The target is a sulfurtransferase from a Gammaproteobacteria bacterium.

Target sequence: MSASSTFTEDGFLRCPQSWSSDLAQEVATTLEIELTDEHWQVIRGVRSFYMRTGKSLSMRPLIRVVRNEVDANLGSSLQLARLFGHRTSRNVAMISGLPKPSDCI

Starting minibinder sequence: NNIYYLYLIAKIEVNGKVVEMPVAVEFDKGIGDYDYEEESMKRLLKKLKEKGIKYEDEEEVEEELFNAIFEYLEQ

Here is the predicted structure of the unmutated complex.
Amino acid sequence: MSASSTFTEDGFLRCPQSWSSDLAQEVATTLEIELTDEHWQVIRGVRSFYMRTGKSLSMRPLIRVVRNEVDANLGSSLQLARLFGHRTSRNVAMISGLPKPSDCI
Amino acid sequence: NNIYYLYLIAKIEVNGKVVEMPVAVEFDKGIGDYDYEEESMKRLLKKLKEKGIKYEDEEEVEEELFNAIFEYLEQ
């Protein structure tokens, strides 16, 4: 994605508070991902975690948070990769309107 | 019971360049959870530096390693 006032040069939403389900659908469409109930469970979970902690999750913590706080059946490497494809944690953050995983120093 | 230890040759793409190397993987068949052994990540990072392949951070490299394992297992 190119840089804009809405998205970073890397394709992440600049302002998480401006996120909406419509924006999530637009991003997912660009990534060729059709959002199902399972996707929305993950999206809601990672956004909730971010609002509590300020953290956007790389792969290992993403799996752990989904397993512990969302659904044990979704909190696995294969299930998350099935749902969000290549660059799993990156795609979760992009669709969920969160900063790039581990983009904080 | 459901824990398996796999040794696979992964093709890992970092910054548009492909590195092919063996990766040790722990696989929990019961929940479909796989994770690389830490030495595999250390060897990958060392190989990237030796080949002069740039990466933004180690978390990005880790994600590419996870994806390479996933692609191997989906074949």
């Amino acid at each position: 994605m190119s840089a804009s006032s809405t998205f970073t040069e890397d394709g992440f939403l600049r302002c998480p508070q401006s996120w909406s389900s419509d924006l999530a659908q637009e991003v997912a469409t660009t990534l060729e991902i059709e959002l199902t109930d399972e996707h929305w469970q993950v999206i809601r979970g990672v956004r909730s975690f971010y609002m509590r902690t300020g953290k956007s999750l790389s792969m290992r913590p993403l799996i752990r948070v989904v397993r512990n706080e969302v659904d044990a059946n979704l909190g696995s490497s294969l299930q998350l990769a099935r749902l969000f494809g290549h660059r799993t944690s990156r795609n979760v953050a992009m669709i969920s309107g969160l900063p790039k995983p581990s983009d904080c120093i | 019971n459901n824990i398996y230890y796999l040794y696979l040759i992964a093709k890992i793409e970092v910054n548009g360049k492909v590195v092919e190397m063996p990766v040790a993987v722990e696989f929990d068949k019961g929940i479909g959870d796989y994770d690389y052994e830490e030495e595999s990540m250390k060897r990958l990072l060392k190989k990237l530096k030796e080949k002069g392949i740039k990466y933004e951070d180690e978390e990005e490299v880790e994600e590419e390693l996870f994806n390479a394992i996933f692609e191997y297992l989906e074949q």

All structures and binding effects described here were computed, not measured.

## Candidate 1: E58->K

The substitution E58->K reversed a charge in the binder's second helix, at a residue with no persistent target contact. Grafting it onto the starting design greatly improved the predicted grip, and this candidate became the reference, the best design so far and the base for further substitutions.

K58 found no lasting partner either, and binder N67 lost its hydrogen bond to target H86. The contacts did not explain the gain.

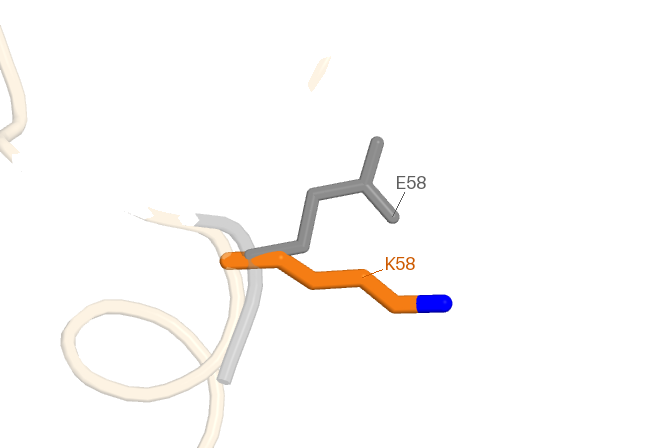
E58->K, with no target residue near enough to draw; close-ups show old side chains in gray, new ones in orange and target residues in blue. Here and below, any dashes link polar atoms that lie close in one sampled model; the text counts only contacts that most of the models share.

## Candidate 2: D57->E and N67->E

Binder D57, in a loop, formed a salt bridge with target K100, while N67, in the second helix, rested against target H86. Introducing D57->E and N67->E sharply lowered predicted binding.

The binder could not be placed reliably on the target, so the cause remained open. Neither substitution was kept.

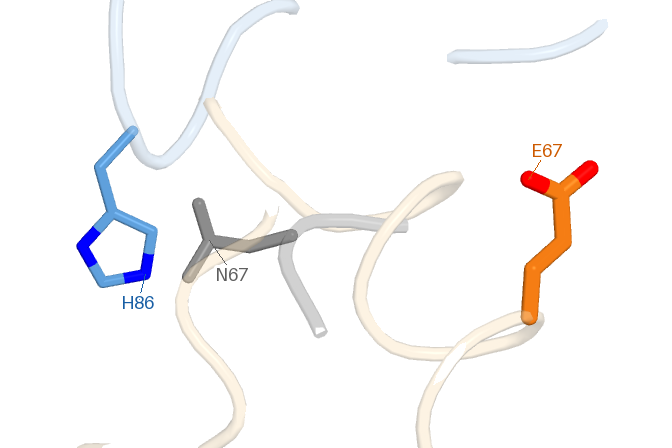
N67->E laid onto the earlier design's pose, beside target H86.

## Candidate 3: D33->S and F66->L

D33, on the binder's third strand, paired with target R67, touched target S76 and hydrogen-bonded to target S77. F66, in the second helix, lay against target M59 and R60. With D33->S and F66->L, the binder was predicted to hold the target far less firmly, and the reference stood.

No trustworthy pose emerged. Losing the charge, the aromatic ring or both could have been responsible.

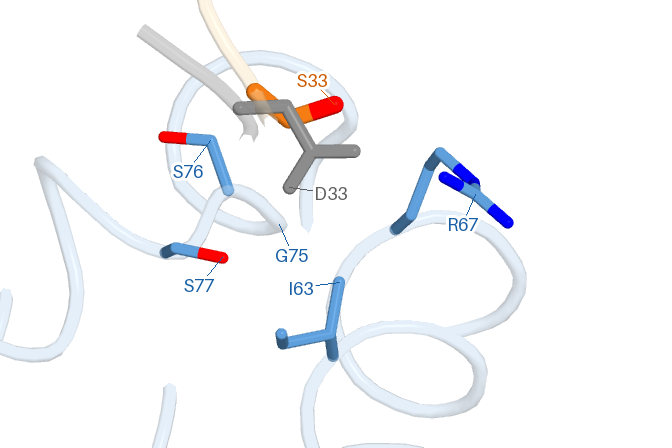
D33->S near target R67, S76 and S77.

## Candidate 4: Y36->M and E74->V

Consider Y36->M and E74->V. Binder Y36, on the third strand, leaned on target R60 and hydrogen-bonded to it through the backbone, while E74, in the second helix, made a salt bridge with target R82. The pair badly hurt predicted binding and was dropped.

The modelled complex was too uncertain to read. Each substitution removed a side chain suited to arginine, one aromatic and one acidic, so either might have mattered.

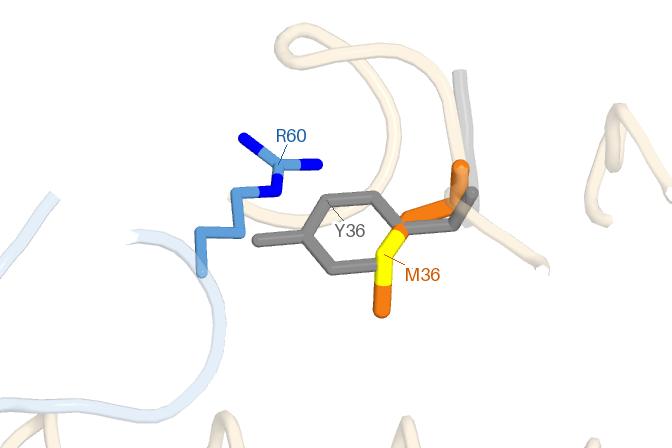
Y36->M beside target R60.

## Candidate 5: E59->S and E63->D

In the binder's second helix, E59 touched target S102 and D103, bonding to the latter's backbone despite their like charges. Binder E63 lay against target R87 and S89, hydrogen-bonding to the S89 side chain and the target backbone from T88 to R90. E59->S with E63->D left a stronger predicted binder, which became the reference.

S59 bonded to the backbone of target P101 and touched P101 and S102. D63 kept its predecessor's contacts except the bond to target T88. Binder E62 engaged target M59, while salt bridges from binder D57 and E60 disappeared. Relief of charge repulsion or a better fit of the shorter acid may have helped, but the effects were not separated.

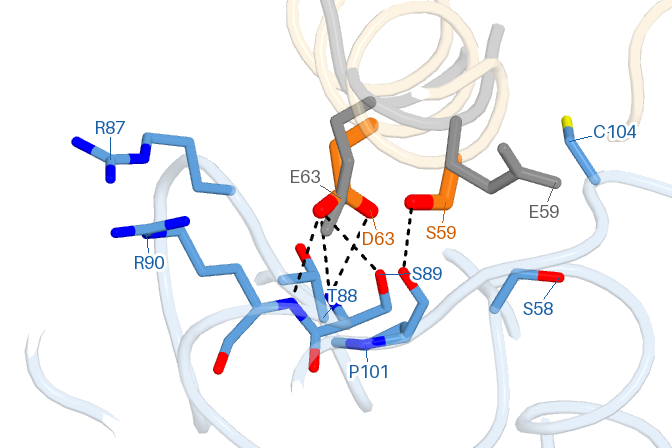
E63->D and E59->S with target R87, S89, R90 and P101.

## Candidate 6: D33->L and F66->W

Binder D33 still engaged target R67, S76 and S77, and binder F66 now sat among target M59, R60, I63 and S77. The variant carrying D33->L and F66->W was predicted to associate far less readily than the reference and was set aside.

It gave no dependable pose. Tryptophan may have been too bulky for the site, although leucine also removed polar bonds.

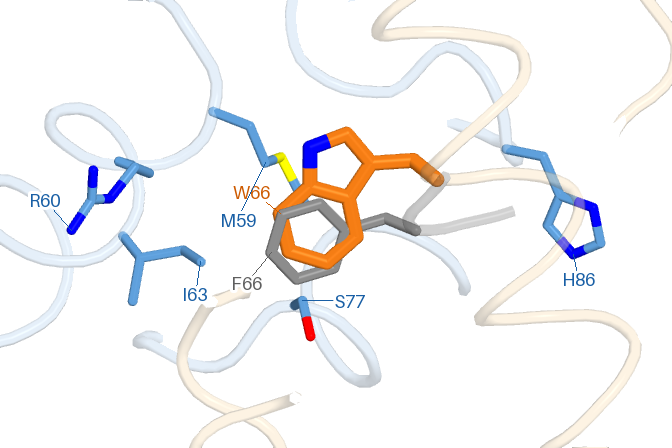
F66->W among target M59, R60, I63 and S77.

## Candidate 7: E38->D and N67->Y

E38, in the binder's first helix, formed a salt bridge with target R60, and binder N67 touched target H86. Grafting E38->D and N67->Y onto the reference improved its modelled grip, and both were carried forward.

D38 preserved the salt bridge, while Y67 covered target G85 as well as H86. Binder F27, Y34 and F70 gained packing against target L78, S77 and R82, respectively. A broad ring plausibly suited the backbone exposed at a glycine, though the shorter acid could also have contributed.

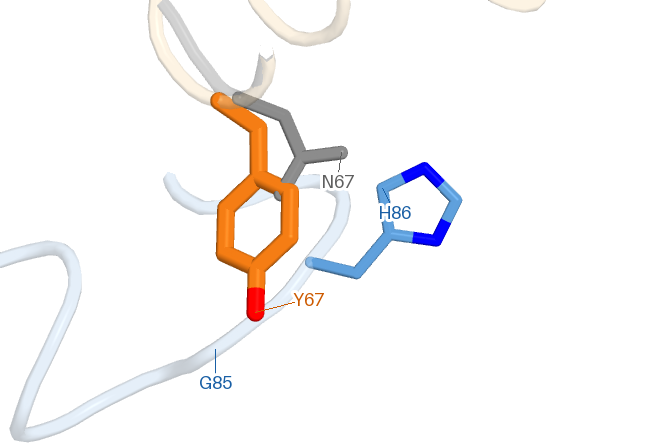
N67->Y beside target G85 and H86.

## Candidate 8: E62->K and F66->Y

E62, in the binder's second helix, touched target M59 and hydrogen-bonded to its backbone, next to where binder F66 met target M59, R60, I63 and S77. Introducing E62->K and F66->Y greatly lowered computed binding, so the reference remained.

K62 paired with target D103, but Y66 retained only target M59. Binder Y36 lost hold of target R60, and binder E74 of target R82. The added hydroxyl may have fitted poorly in a partly nonpolar site, or the lost backbone bond may have been costly.

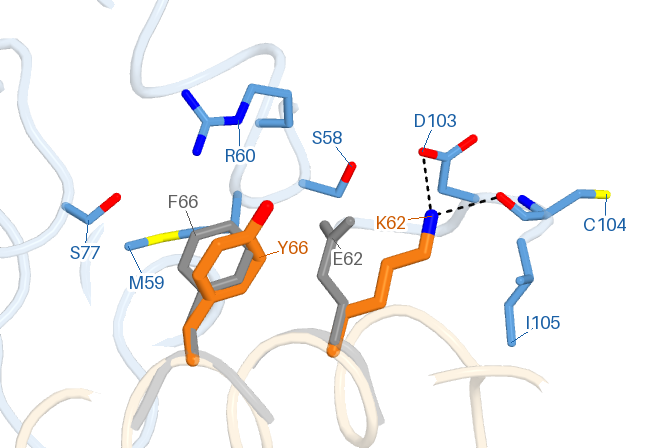
F66->Y and E62->K with target M59, R60, S77 and D103.

## Candidate 9: Y34->F and F70->Y

Y34, on the binder's third strand, lay against target S77 and L78, with a backbone hydrogen bond to S77. F70, in the second helix, covered target L78, A81 and R82. With Y34->F and F70->Y, the binder was predicted to hold the target about as firmly, and neither was adopted.

F34 kept the same contacts. Y70 stayed on target L78 and A81, but both it and binder E74 let go of target R82, suggesting that this arginine was a dispensable partner.

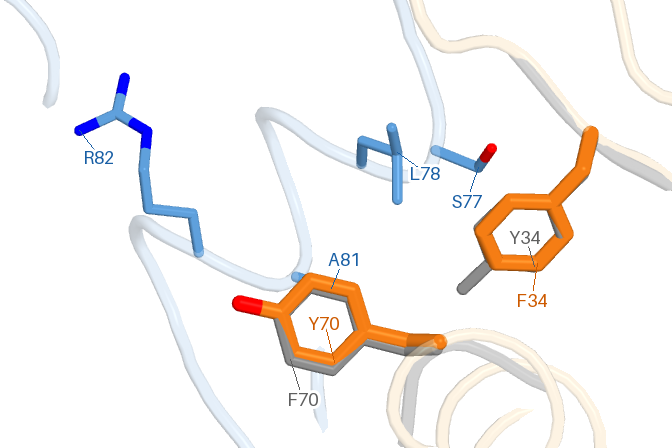
F70->Y and Y34->F with target S77, L78, A81 and R82.

## Candidate 10: E60->D

Next came E60->D, which shortened an acid in the binder's second helix that had no regular target partner. It made little difference to predicted binding and was not retained.

D60 did form a salt bridge with target K100. Exposed charge pairs often gain little over contact with water, which may explain the flat result.

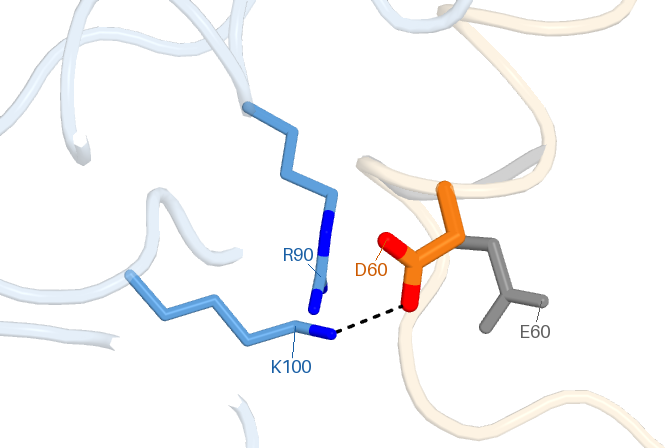
E60->D near target R90 and K100.

## Candidate 11: Y34->F

Here Y34->F was made alone, removing the hydroxyl from the binder ring beside target S77 and L78. It left a roughly equal binder in the prediction, and the reference kept tyrosine.

Both the packing and the backbone hydrogen bond survived. Neither needed the hydroxyl, which apparently contributed little.

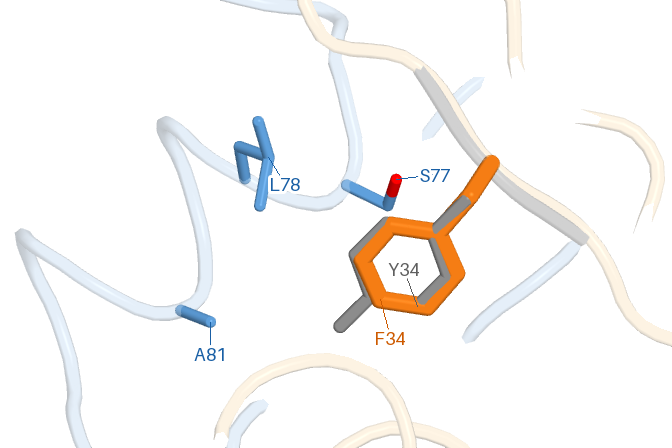
Y34->F with target S77, L78 and A81.

## Candidate 12: D33->L and M41->F

Binder D33 contacted target R67, S76 and S77, whereas M41, in the first helix, had no stable target contact. The variant with D33->L and M41->F was expected to associate about as readily as the reference, which stayed in place.

L33 kept only the packing against target S76, and F41 reached target I105. Either the aspartate's polar bonds were expendable or the new contact offset their loss. This cast suspicion on F66->W in candidate 6, without isolating it.

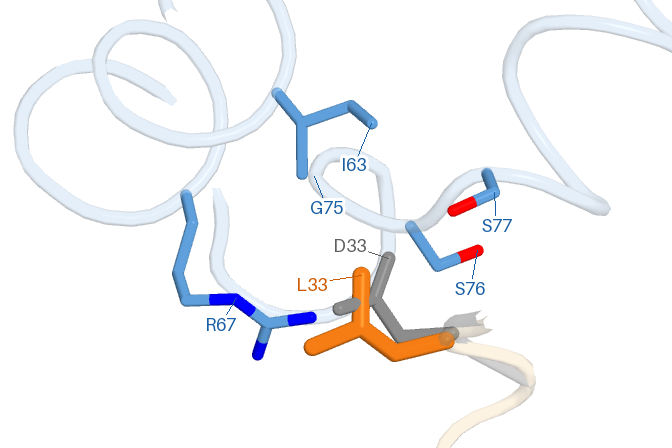
D33->L near target R67, S76 and S77.

## Candidate 13: D35->W and Y67->S

D35, on the binder's third strand, lay against target R60 in a salt bridge, and binder Y67 covered target G85 and H86. Grafting D35->W and Y67->S onto the reference greatly loosened its predicted grip, and both were discarded.

W35 touched target M59, R60 and I63, while binder Y36 and F66 lost packing in that same patch. S67 hydrogen-bonded to target H86 and the backbone of target R87. Tryptophan may have crowded its neighbors, but the missing charge and missing tyrosine ring were also possible causes.

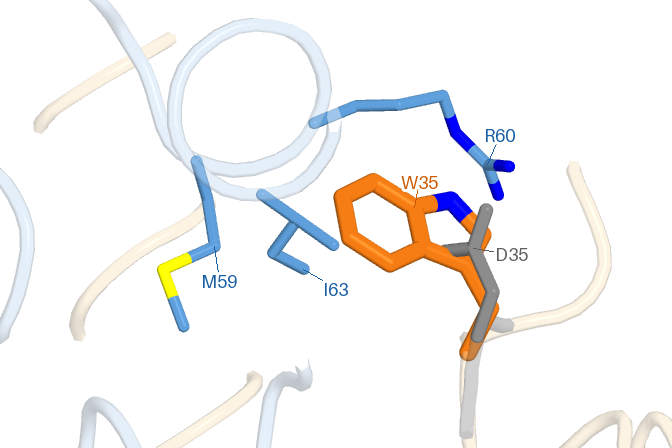
D35->W with target M59, R60 and I63.

## Candidate 14: D35->S and F66->S

Binder D35 and F66 both engaged target R60, with the ring also reaching target M59, I63 and S77. Introducing D35->S and F66->S steeply lowered modelled binding, leaving the reference unchanged.

S35 had no lasting contact, and S66 touched only target M59. Binder G32 and Y34 lost their backbone hydrogen bonds to target L78 and S77. The small side chains probably left the strand poorly supported, and new polar contacts from binder E60 and E62 did not make up the difference.

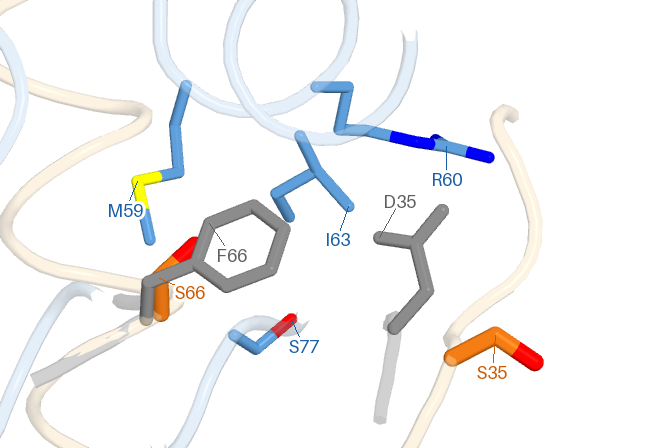
F66->S and D35->S with target M59, R60, I63 and S77.

## Candidate 15: Y67->V

Binder Y67 spanned target G85 and H86. With Y67->V alone, the binder held the target much less firmly in the prediction, so tyrosine stayed.

V67 touched target H86 and R87 but missed G85. Binder F70 and E74 gained contacts, while F27 and Y34 lost packing and D63 lost its bond to the backbone of target S89. This lone substitution showed that position 67 mattered, probably because a short, branched side chain could not cover the loop as the ring did.

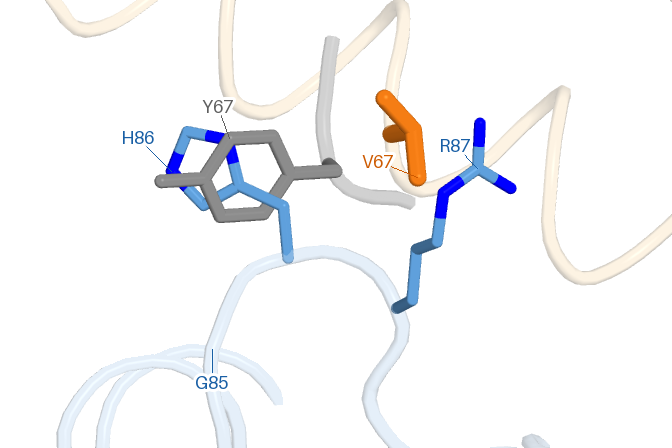
Y67->V beside target G85, H86 and R87.

## Candidate 16: D33->E and E64->V

Now take D33->E and E64->V. Binder D33 engaged target R67, S76 and S77, while E64, in the second helix, touched and hydrogen-bonded to target H86. The pair left predicted binding essentially unchanged and was not kept.

E33 still bonded to target S77 but lost the salt bridge, and V64 only grazed target H86 and R87. Binder Y67 gained target A81, and binder E74 parted from target R82. The lost polar contacts appeared to be secondary.

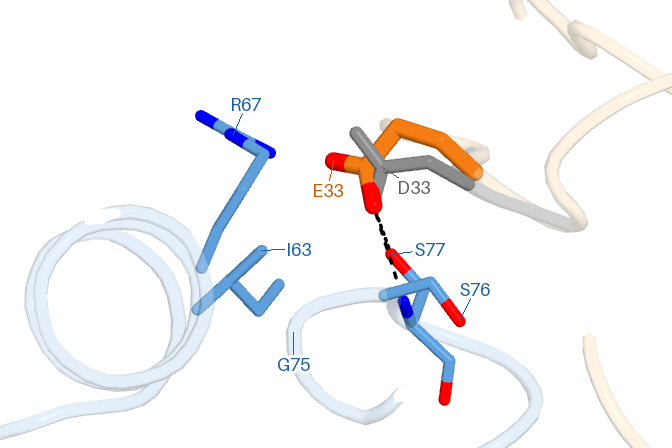
D33->E near target R67, S76 and S77.

## Candidate 17: I31->L

I31, in the loop before the binder's third strand, made a backbone hydrogen bond to target S76. I31->L left a binder of about equal predicted strength, and the reference was retained.

L31 merely brushed target S76, so this bond at the strand's entrance probably carried little weight.

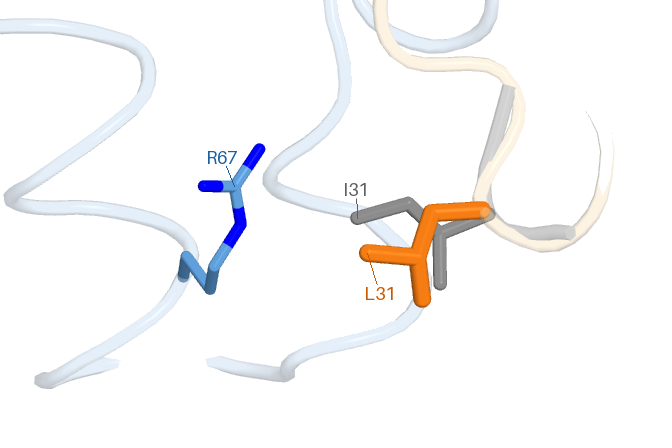
I31->L near target R67.

## Candidate 18: G32->L and D63->W

G32, on the binder's third strand, bonded backbone to backbone with target L78. Binder D63 touched target R87 and hydrogen-bonded to target S89 and R90. The variant with G32->L and D63->W was computed to associate far less readily and was rejected.

L32 kept the backbone bond and added contacts with target S76 and L78. W63 lay against target M59, R87 and R90 without hydrogen bonds, and binder Y67 slipped off target G85. Losing the carboxylate seemed the likelier cause, though strain from replacing glycine could not be excluded.

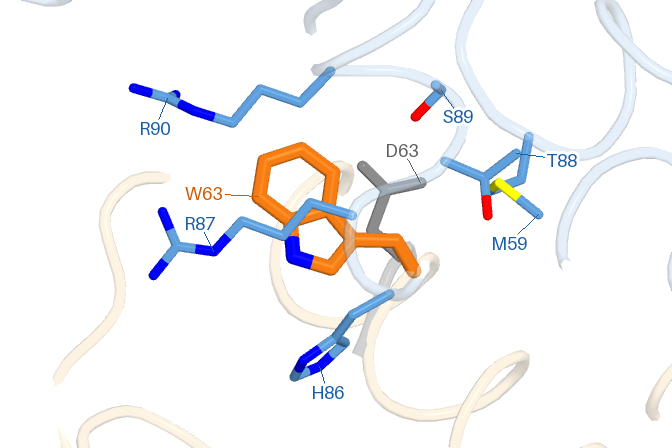
D63->W among target M59, R87, S89 and R90.

## Candidate 19: D38->E and D63->Q

Binder D38 paired with target R60, and binder D63 bonded to the side chain of target S89 and the backbone of target S89 and R90. Grafting D38->E and D63->Q onto the reference loosened its predicted grip, and neither was carried forward.

E38 kept the salt bridge, while Q63 lost the packing and backbone bond with target S89. A longer, neutral amide may have suited this site less well than aspartate, although position 38 changed too.

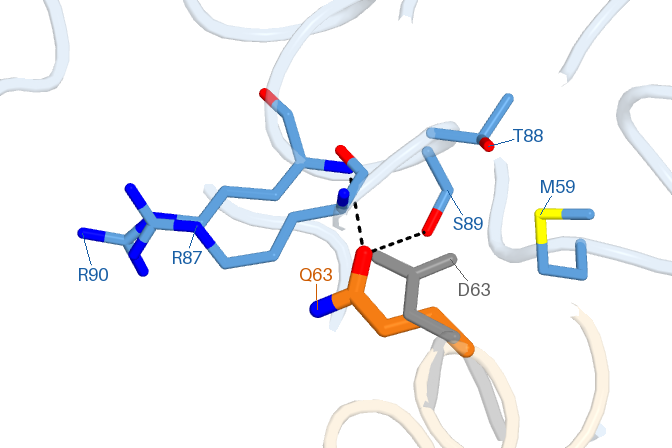
D63->Q with target R87, S89 and R90.

## What the predictions favored

The best design was candidate 7, predicted to bind far better than the start. It carried E38->D, E58->K, E59->S, E63->D and N67->Y.

Final sequence: NNIYYLYLIAKIEVNGKVVEMPVAVEFDKGIGDYDYEDESMKRLLKKLKEKGIKYEDKSEVEDELFYAIFEYLEQ

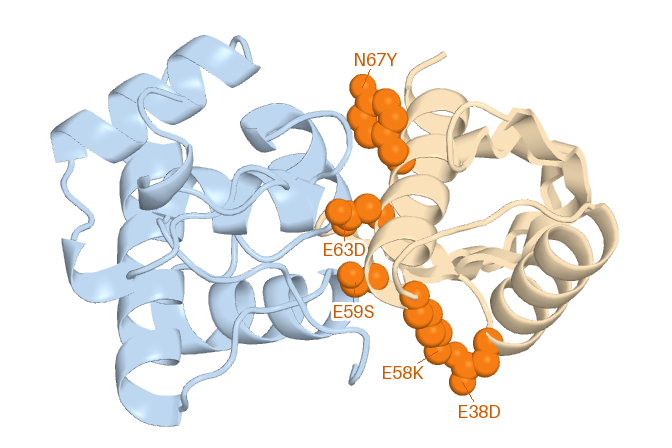
The final complex, with the target pale blue, the binder pale orange and side chains that differ from the start as orange spheres.

The predictions favored an aromatic face on the binder's second helix: phenylalanine at 66 against target M59, R60 and I63, tyrosine at 67 over target G85 and H86, and phenylalanine or tyrosine at 70 against target L78 and A81. They also favored aspartate at 63, bonding to target S89 and R90, together with a small, neutral serine at 59 near target P101. Lysine was strongly preferred to glutamate at 58. It touched acidic target D103 in the final model, hinting at a charge effect.

On the third strand, the favored design used the backbone of G32 and Y34 to hold target L78 and S77. D35 and Y36, joined by D38 from the first helix, surrounded target R60 with acids and a ring. Binder positions 31, 33, 34, 41, 60 and 64 each tolerated some change without a predicted gain.

The predictions argued most directly against valine at binder position 67. Every candidate that replaced F66, D35 or Y36, or removed the acid at 62 or 63, also fared worse, though always alongside another substitution. They favored preserving those rings, acids and backbone bonds over adding bulk or peripheral salt bridges.